# Side-chain chemistry of a minibinder against a bS18 acetyltransferase

A surface that mixes tryptophans with charged and polar residues poses a double problem. Its broad indole rings invite nonpolar cover, yet any polar group buried with them loses its water and needs a new partner. The site examined here lay on [ribosomal protein bS18]-alanine N-acetyltransferase from Actinomycetota. All structures and binding effects described were computed, and none was measured.

Target sequence: MNLRPMRWWDIEALMPMERELFGATAWTPEMFWSELSHPETRWYVVAENPETKDVLGYAGLLAPGSEADVQTIAVSSRAQGQGIGRVLLDALIDQARERAATSLLLEVRADNEPAIKLYSGRGFERIAIRRRYYQPGDIDAWVMRLRPLS

Starting minibinder, 72 residues: MRTQREFLKKLFKRIKRLLKEAGKDDEEFMKELEELEKEFKSASPEEFEEIFKKAARLIEEIFKKFGLRLSR

Computed backbone of the complex, before any changes:
């Protein structure tokens, strides 16, 4: 597995995975392009198979100052359970440190047990619940925070 | 570079579609788009990253002004 910067020409090829993983909350190509147009505060990375160049996952960070946010982490359904989510999360944490952030926040569906376990295992703590945040279904969001960054 | 050029062409087509579908005759956005297309036509591959950023930010401005949402 190889990590590399996300390029704006990757985005259309990522959309099937985005729609599969996120359904009604999937980003559009325009949202990804918007993110990539602001490299001073955003950092997006792709995990790929070094031989086939198949995309295994991707992640994005917003780091405008001392508080950073995980914008997205996605792992291909065929590649889940192989530690790729952990590698992507660690890359975002490392980049947030490089950009002088002191904390890293995220929002996660309360019913996303695998993601919650990943974040808790890395030291994120739940600091708030946003009730009925995700639609459809009125699913709560957990706000989780890693602080201090190492 | 030919791949990046083709993706930029697709991005410009999408901006034109957004303006048309919004049903707005916004001369300021159309002028911005025309100027950016002119810049793109004369651009070398080294300039494509900057052209991409300008085009993506133009999309942001269109969404903001017209209240457009990215629907599913």
């Amino acid at each position: 597995m190889n990590l590399r910067p996300m390029r704006w020409w990757d985005i259309e090829a990522l959309m099937p995975m985005e729609r599969e993983l996120f359904g009604a909350t999937a980003w559009t190509p325009e949202m990804f392009w918007s993110e990539l147009s602001h490299p001073e505060t955003r950092w997006y990375v792709v995990a790929e198979n070094p031989e086939t160049k198949d995309v295994l996952g991707y992640a994005g960070l917003l780091a405008p100052g001392s508080e950073a946010d995980v914008q997205t982490i996605a792992v291909s359904s065929r590649a889940q359970g192989q530690g790729i989510g952990r590698v992507l999360l660690d890359a975002l944490i490392d980049q947030a440190r490089e950009r002088a952030a002191t904390s890293l926040l995220l929002e996660v569906r309360a019913d996303n047990e695998p993601a919650i376990k990943l974040y808790s295992g890395r030291g994120f703590e739940r600091i708030a619940i946003r009730r009925r945040y995700y639609q459809p279904g009125d699913i709560d969001a957990w706000v989780m925070r890693l602080r201090p960054l190492s | 570079m030919r791949t990046q050029r083709e993706f930029l062409k697709k991005l410009f087509k999408r901006i034109k579609r957004l303006l048309k579908e919004a049903g707005k005759d916004d001369e300021e956005f159309m002028k911005e788009l025309e100027e950016l297309e002119k810049e793109f036509k004369s651009a070398s591959p080294e300039e494509f990253e900057e052209i991409f950023k300008k085009a993506a930010r133009l999309i942001e401005e269109i969404f903001k002004k017209f209240g457009l949402r990215l629907s599913r």

Edits refer to binder residues. Each variant was made from, and compared with, the best design so far, called the reference. The starting design had no reliably modelled binding geometry.

## The binder's helices and tail

Lys10→His/Glu49→Arg/Phe52→Trp lowered predicted affinity. The edits fell in the first and third helices, but neither design docked convincingly, so no contact could account for the difference.

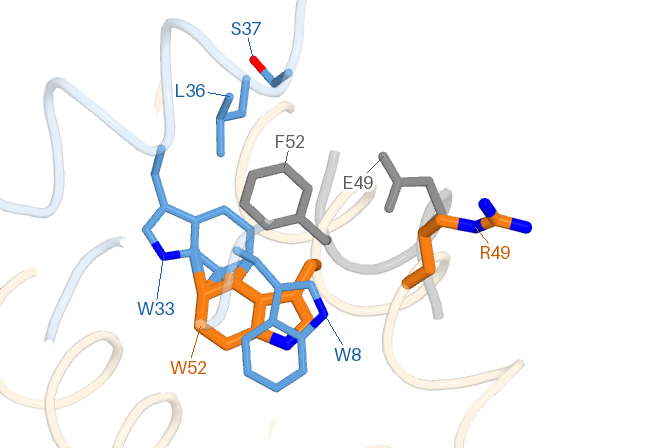
Phe52→Trp and Glu49→Arg with target Trp8, Trp33, Leu36 and Ser37, with old side chains in gray, new ones in orange and target residues in blue. Each close-up shows one of several predicted models, with close polar atoms joined by dashes; some don't hold up in repeat predictions, and the text doesn't count them.

Arg14→Glu was computed to be unfavorable. It reversed a charge in the first helix, and the binding geometry remained uncertain.

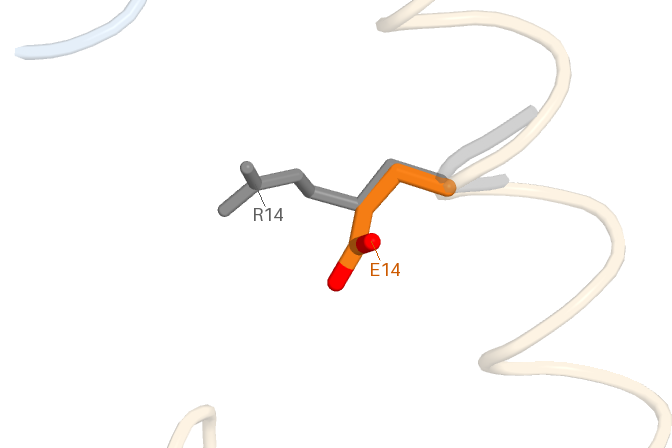
Arg14→Glu, with the old binder superposed on the new pose and no target residue near enough to draw.

With Arg72→Phe, predicted affinity fell. An aromatic ring in place of the cation at the end of the tail gave no dependable complex.

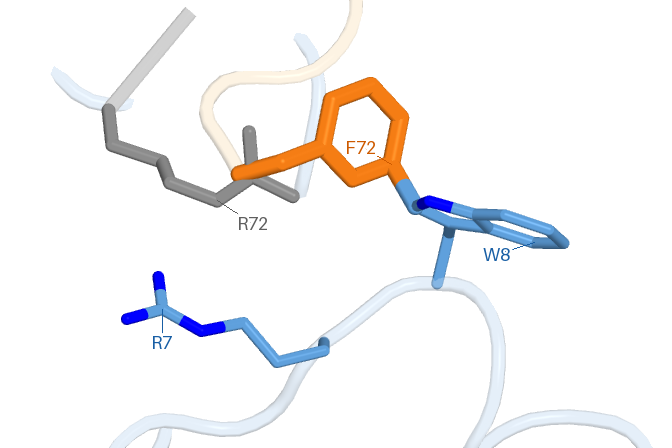
Arg72→Phe with target Arg7 and Trp8, the old binder superposed on the new pose.

Phe52→Arg/Glu60→Asp/Leu70→Gly was computed to be unfavorable. It removed two hydrophobic side chains and shortened an acid, but without a trustworthy pose their effects could not be traced.

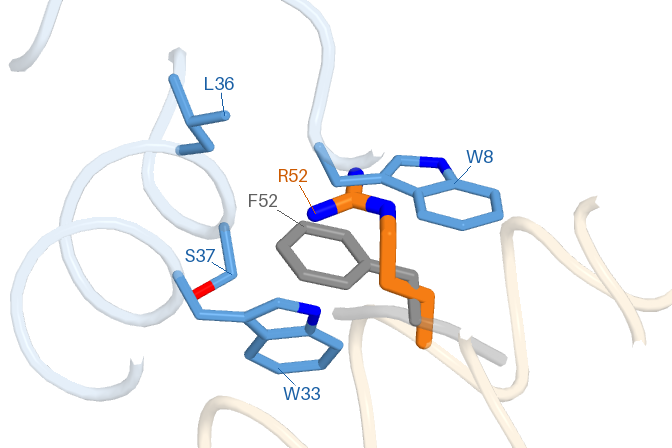
Phe52→Arg with target Trp8, Trp33, Leu36 and Ser37.

Arg14→Ile reduced predicted affinity. A branched hydrocarbon here left the docking unresolved, as glutamate had.

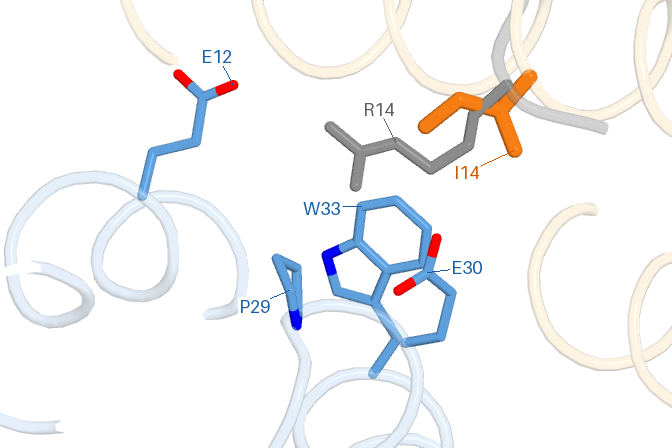
Arg14→Ile with target Glu12, Pro29, Glu30 and Trp33.

For Gln4→Met, predicted affinity dropped. Exchanging an amide for a thioether early in the first helix yielded no credible interface, and the starting design remained the reference.

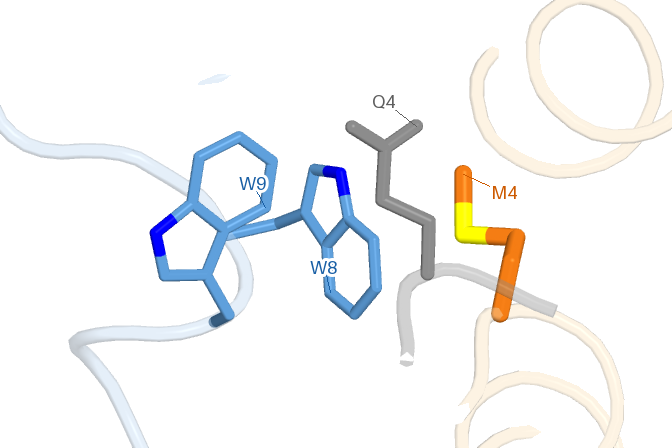
Gln4→Met with target Trp8 and Trp9.

## Around target Trp33

Leu11→Met raised predicted affinity. The model now had a well-defined pose, in which Met11 lay against target Trp33. Methionine is longer and more flexible than leucine, and its polarizable sulfur sits well against aromatic rings, so it may have fitted the indole where the branched chain could not. This variant became the reference.

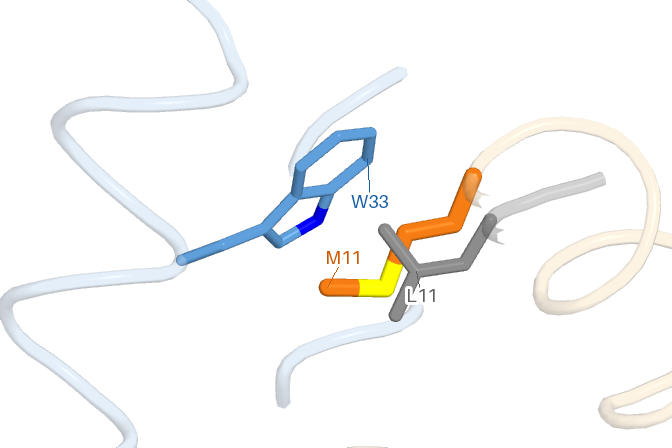
Leu11→Met with target Trp33.

Arg14→Glu/Ala56→Met/Glu60→Ala caused a large fall in predicted affinity, and the defined pose was lost. In the reference, Arg14 had lain along target Pro29, Glu30 and Trp33 and formed a salt bridge with Glu30. Ala56 had touched Trp33, while Glu60 had packed against and hydrogen-bonded to target Ser34 and His38. Charge repulsion, crowding and lost hydrogen bonds were all plausible causes, which this variant could not separate.

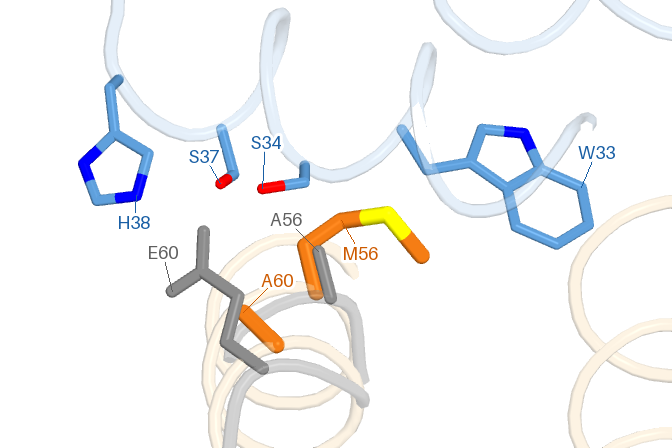
Glu60→Ala and Ala56→Met with target Trp33, Ser34, Ser37 and His38, the variant superposed on the earlier design's pose.

Arg14→Tyr was computed to be unfavorable, and it too left the docking uncertain. Tyrosine could in principle cover proline and tryptophan, but it could not replace the ion pair with target Glu30, which suggested that bulk alone was insufficient here.

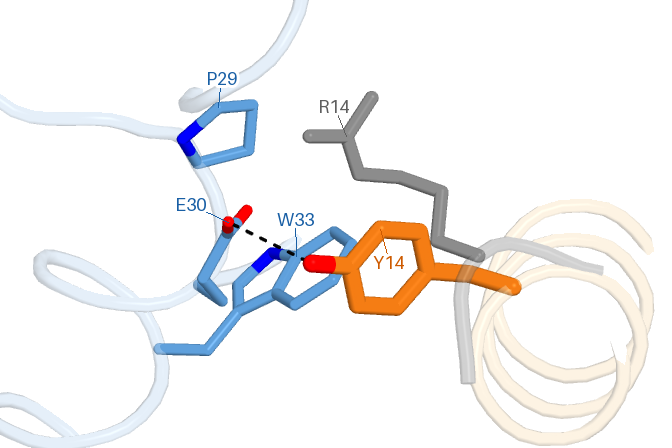
Arg14→Tyr with target Pro29, Glu30 and Trp33.

## Beside target Trp8 and Trp9

With Phe7→His, predicted affinity rose sharply. Phenylalanine had contacted target Trp8, Trp9 and Glu12. Histidine stayed against both tryptophans, gave up the Glu12 contact and formed a hydrogen bond to the backbone of Trp9. The imidazole probably suited this spot because it combined a flat face for the indoles with a polar edge for the main chain. The edit joined Met11 in the reference.

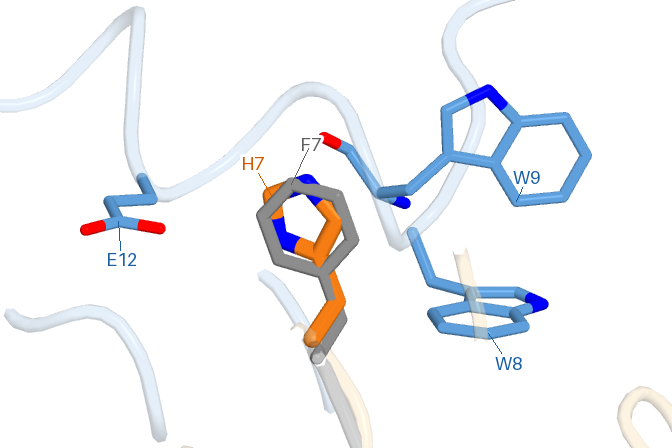
Phe7→His with target Trp8, Trp9 and Glu12.

## Near target Glu30 and Met31

Phe63→Asp was computed to be strongly unfavorable. The phenyl ring had rested on target Glu30, whereas aspartate made no lasting contact, and binder Leu70 also lost its packing against target Met31. A short acid probably failed to cover the glutamate's methylene groups and may have been repelled by its carboxylate.

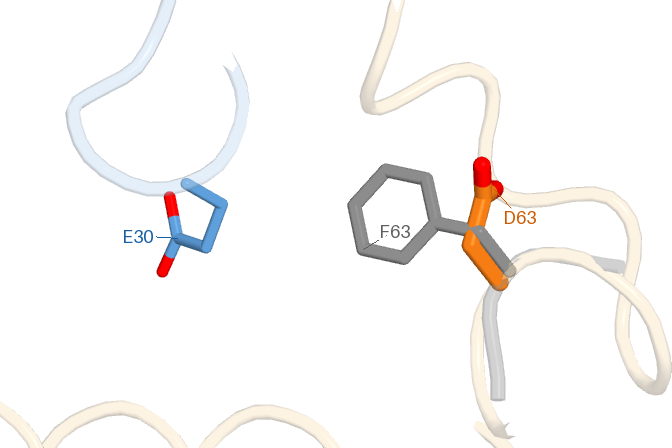
Phe63→Asp with target Glu30.

Arg69→Lys left predicted affinity essentially unchanged. Either cation only grazed target Met31 from the tail, consistent with a peripheral role, and arginine was retained.

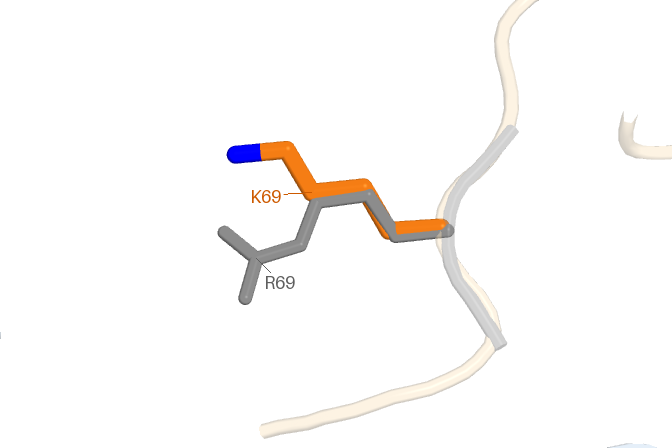
Arg69→Lys, with no target residue within drawing range.

## Beyond the contact surface

Phe12→Ile lowered predicted affinity. Neither side chain engaged the target persistently, so contacts did not explain the loss. The larger ring may have supported the binder's own packing next to Met11.

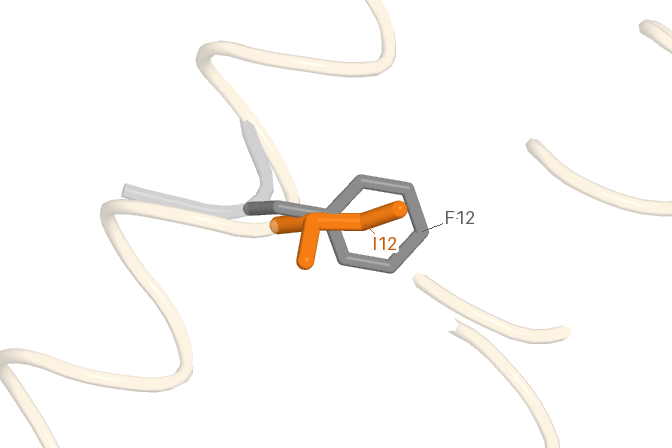
Phe12→Ile, with no target residue close enough to show.

Glu61→Lys was computed to be roughly neutral and was not adopted. Although it reversed a charge directly beside Glu60, neither residue at this third-helix position held a contact with the target.

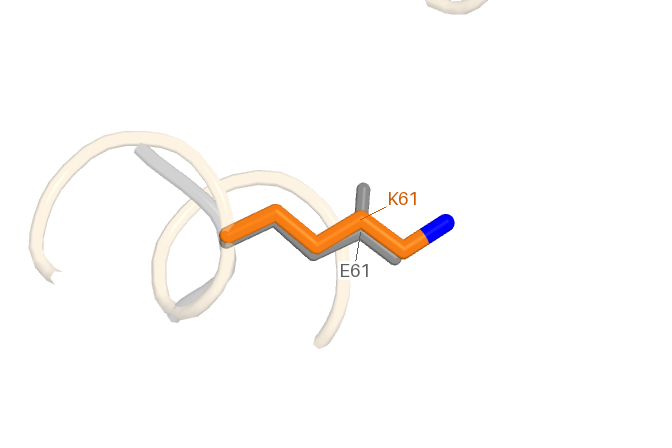
Glu61→Lys, with no target residue near enough to appear.

For Asp26→Thr/Lys38→Glu/Ser44→Glu, predicted affinity rose. These positions, two in the second helix and one in the following loop, had no stable target contact before or after. An indirect effect on the fold or its charge distribution was possible, but no single edit could be credited. All three were carried into the reference.

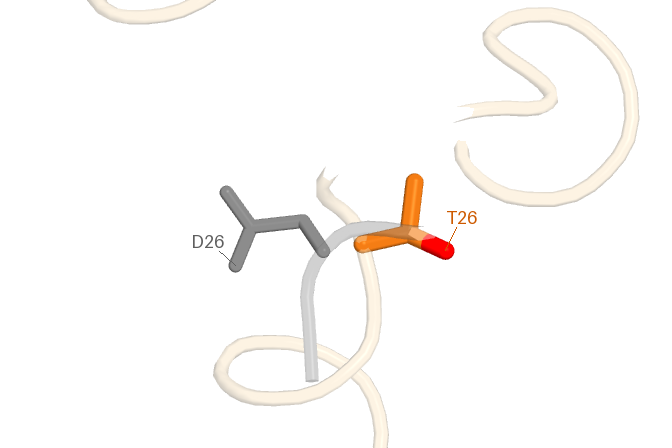
Asp26→Thr, with no target residue close enough to draw.

Met30→Tyr made little difference to predicted affinity. Neither the thioether nor the phenol engaged the target steadily from the second helix, and methionine stayed.

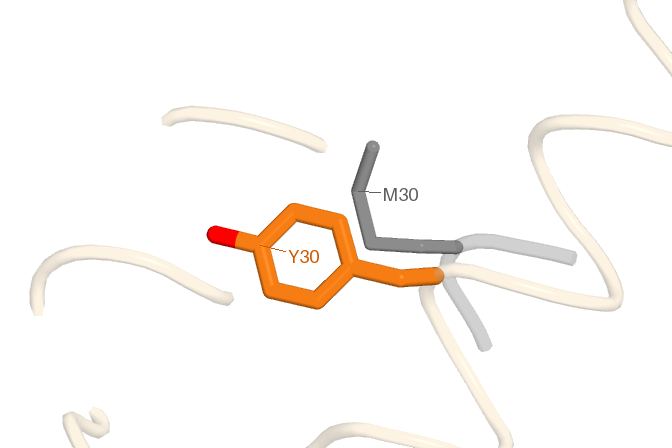
Met30→Tyr, with no target residue in drawing range.

## The first helix along target Trp8, Glu12 and Glu30

With Leu8→Gln, predicted affinity fell steeply. Glutamine still lay against target Trp8, as leucine had, but the hydrogen bond from binder Glu49 to that tryptophan disappeared. Leucine may have provided nonpolar cover that held the indole in place for Glu49, a role that an amide would fill poorly.

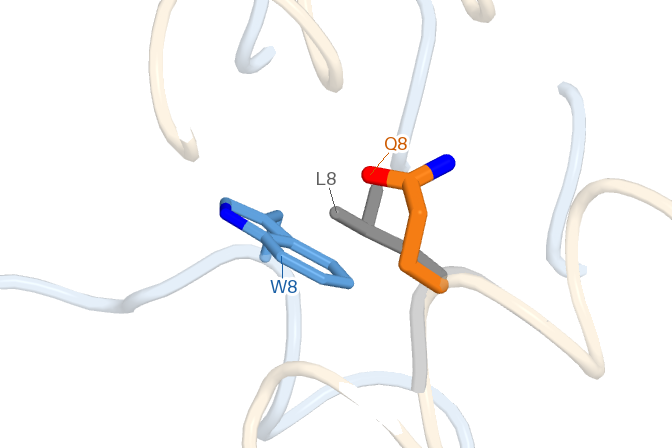
Leu8→Gln with target Trp8.

Arg2→Lys left predicted affinity about level. Lysine preserved both the packing and the salt bridge with target Glu12, so either cation appeared adequate in this N-terminal loop. A new hydrogen bond from binder Arg72 to target Thr72 brought no evident benefit, and the reference was unchanged.

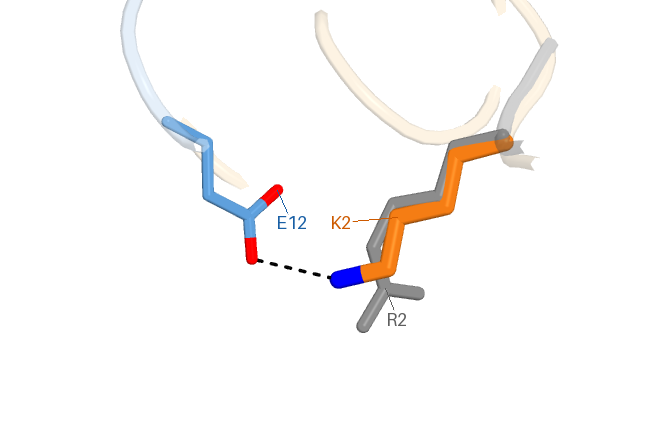
Arg2→Lys with target Glu12.

Arg14→Lys was computed to be unfavorable. Lysine kept the salt bridge to target Glu30 and the packing on Glu30 and Trp33, but it no longer reached Pro29, and binder Lys10 lost its packing on target Glu12. New contacts from binder Lys53 to target Pro39, Ala56 to Trp33 and Arg57 to the Ser37 backbone did not compensate. Since glutamate, isoleucine and tyrosine had also fared worse, this position seemed to need both the charge and the broad, flat guanidinium of arginine.

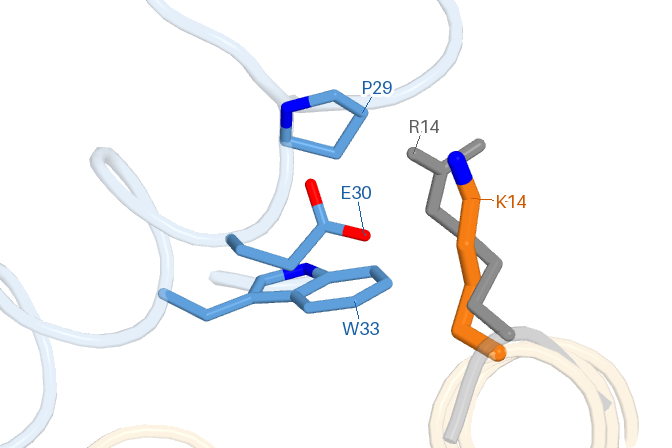
Arg14→Lys with target Pro29, Glu30 and Trp33.

## The assembled interface

The best design overall carried Phe7→His/Leu11→Met/Asp26→Thr/Lys38→Glu/Ser44→Glu. Its predicted affinity was far above that of the start, and its interface was modelled with confidence.

Final sequence: MRTQREHLKKMFKRIKRLLKEAGKDTEEFMKELEELEEEFKSAEPEEFEEIFKKAARLIEEIFKKFGLRLSR

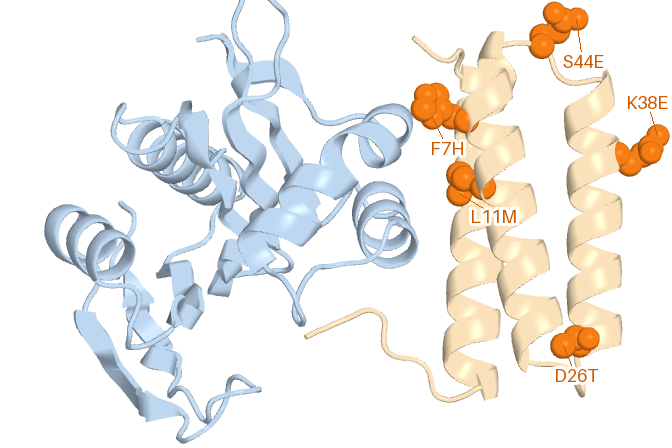
The whole final complex, with the target in pale blue, the binder in pale orange and side chains that differ from the start as orange spheres.

The predictions favored close cover of the target's tryptophans, combined with well-placed polar partners. At target Trp8 and Trp9, this meant a ring able to hydrogen-bond at binder position 7 and a nonpolar leucine at 8, with Gln4 alongside and Glu49 bonded to Trp8. At target Trp33, it meant a flexible methionine at 11. Binder Phe52 spanned target Trp8, Trp33, Leu36 and Ser37, while Ile59 covered Glu30 and Trp33, although neither was tested alone.

Around these rings, target Glu12 paired with binder Lys10 and with either cation at position 2. Target Glu30 was best served by arginine at 14 and by phenylalanine rather than an acid at 63. Binder Glu60 hydrogen-bonded to target Ser34 and His38, and in the tail Leu70 lay on target Glu30 and Ser34, with Arg72 on Trp27.

The predictions weighed against an amide at binder position 8, a carboxylate at 63 and every replacement tried for Arg14, even lysine. They also favored keeping Phe12, although it made no steady contact with the target.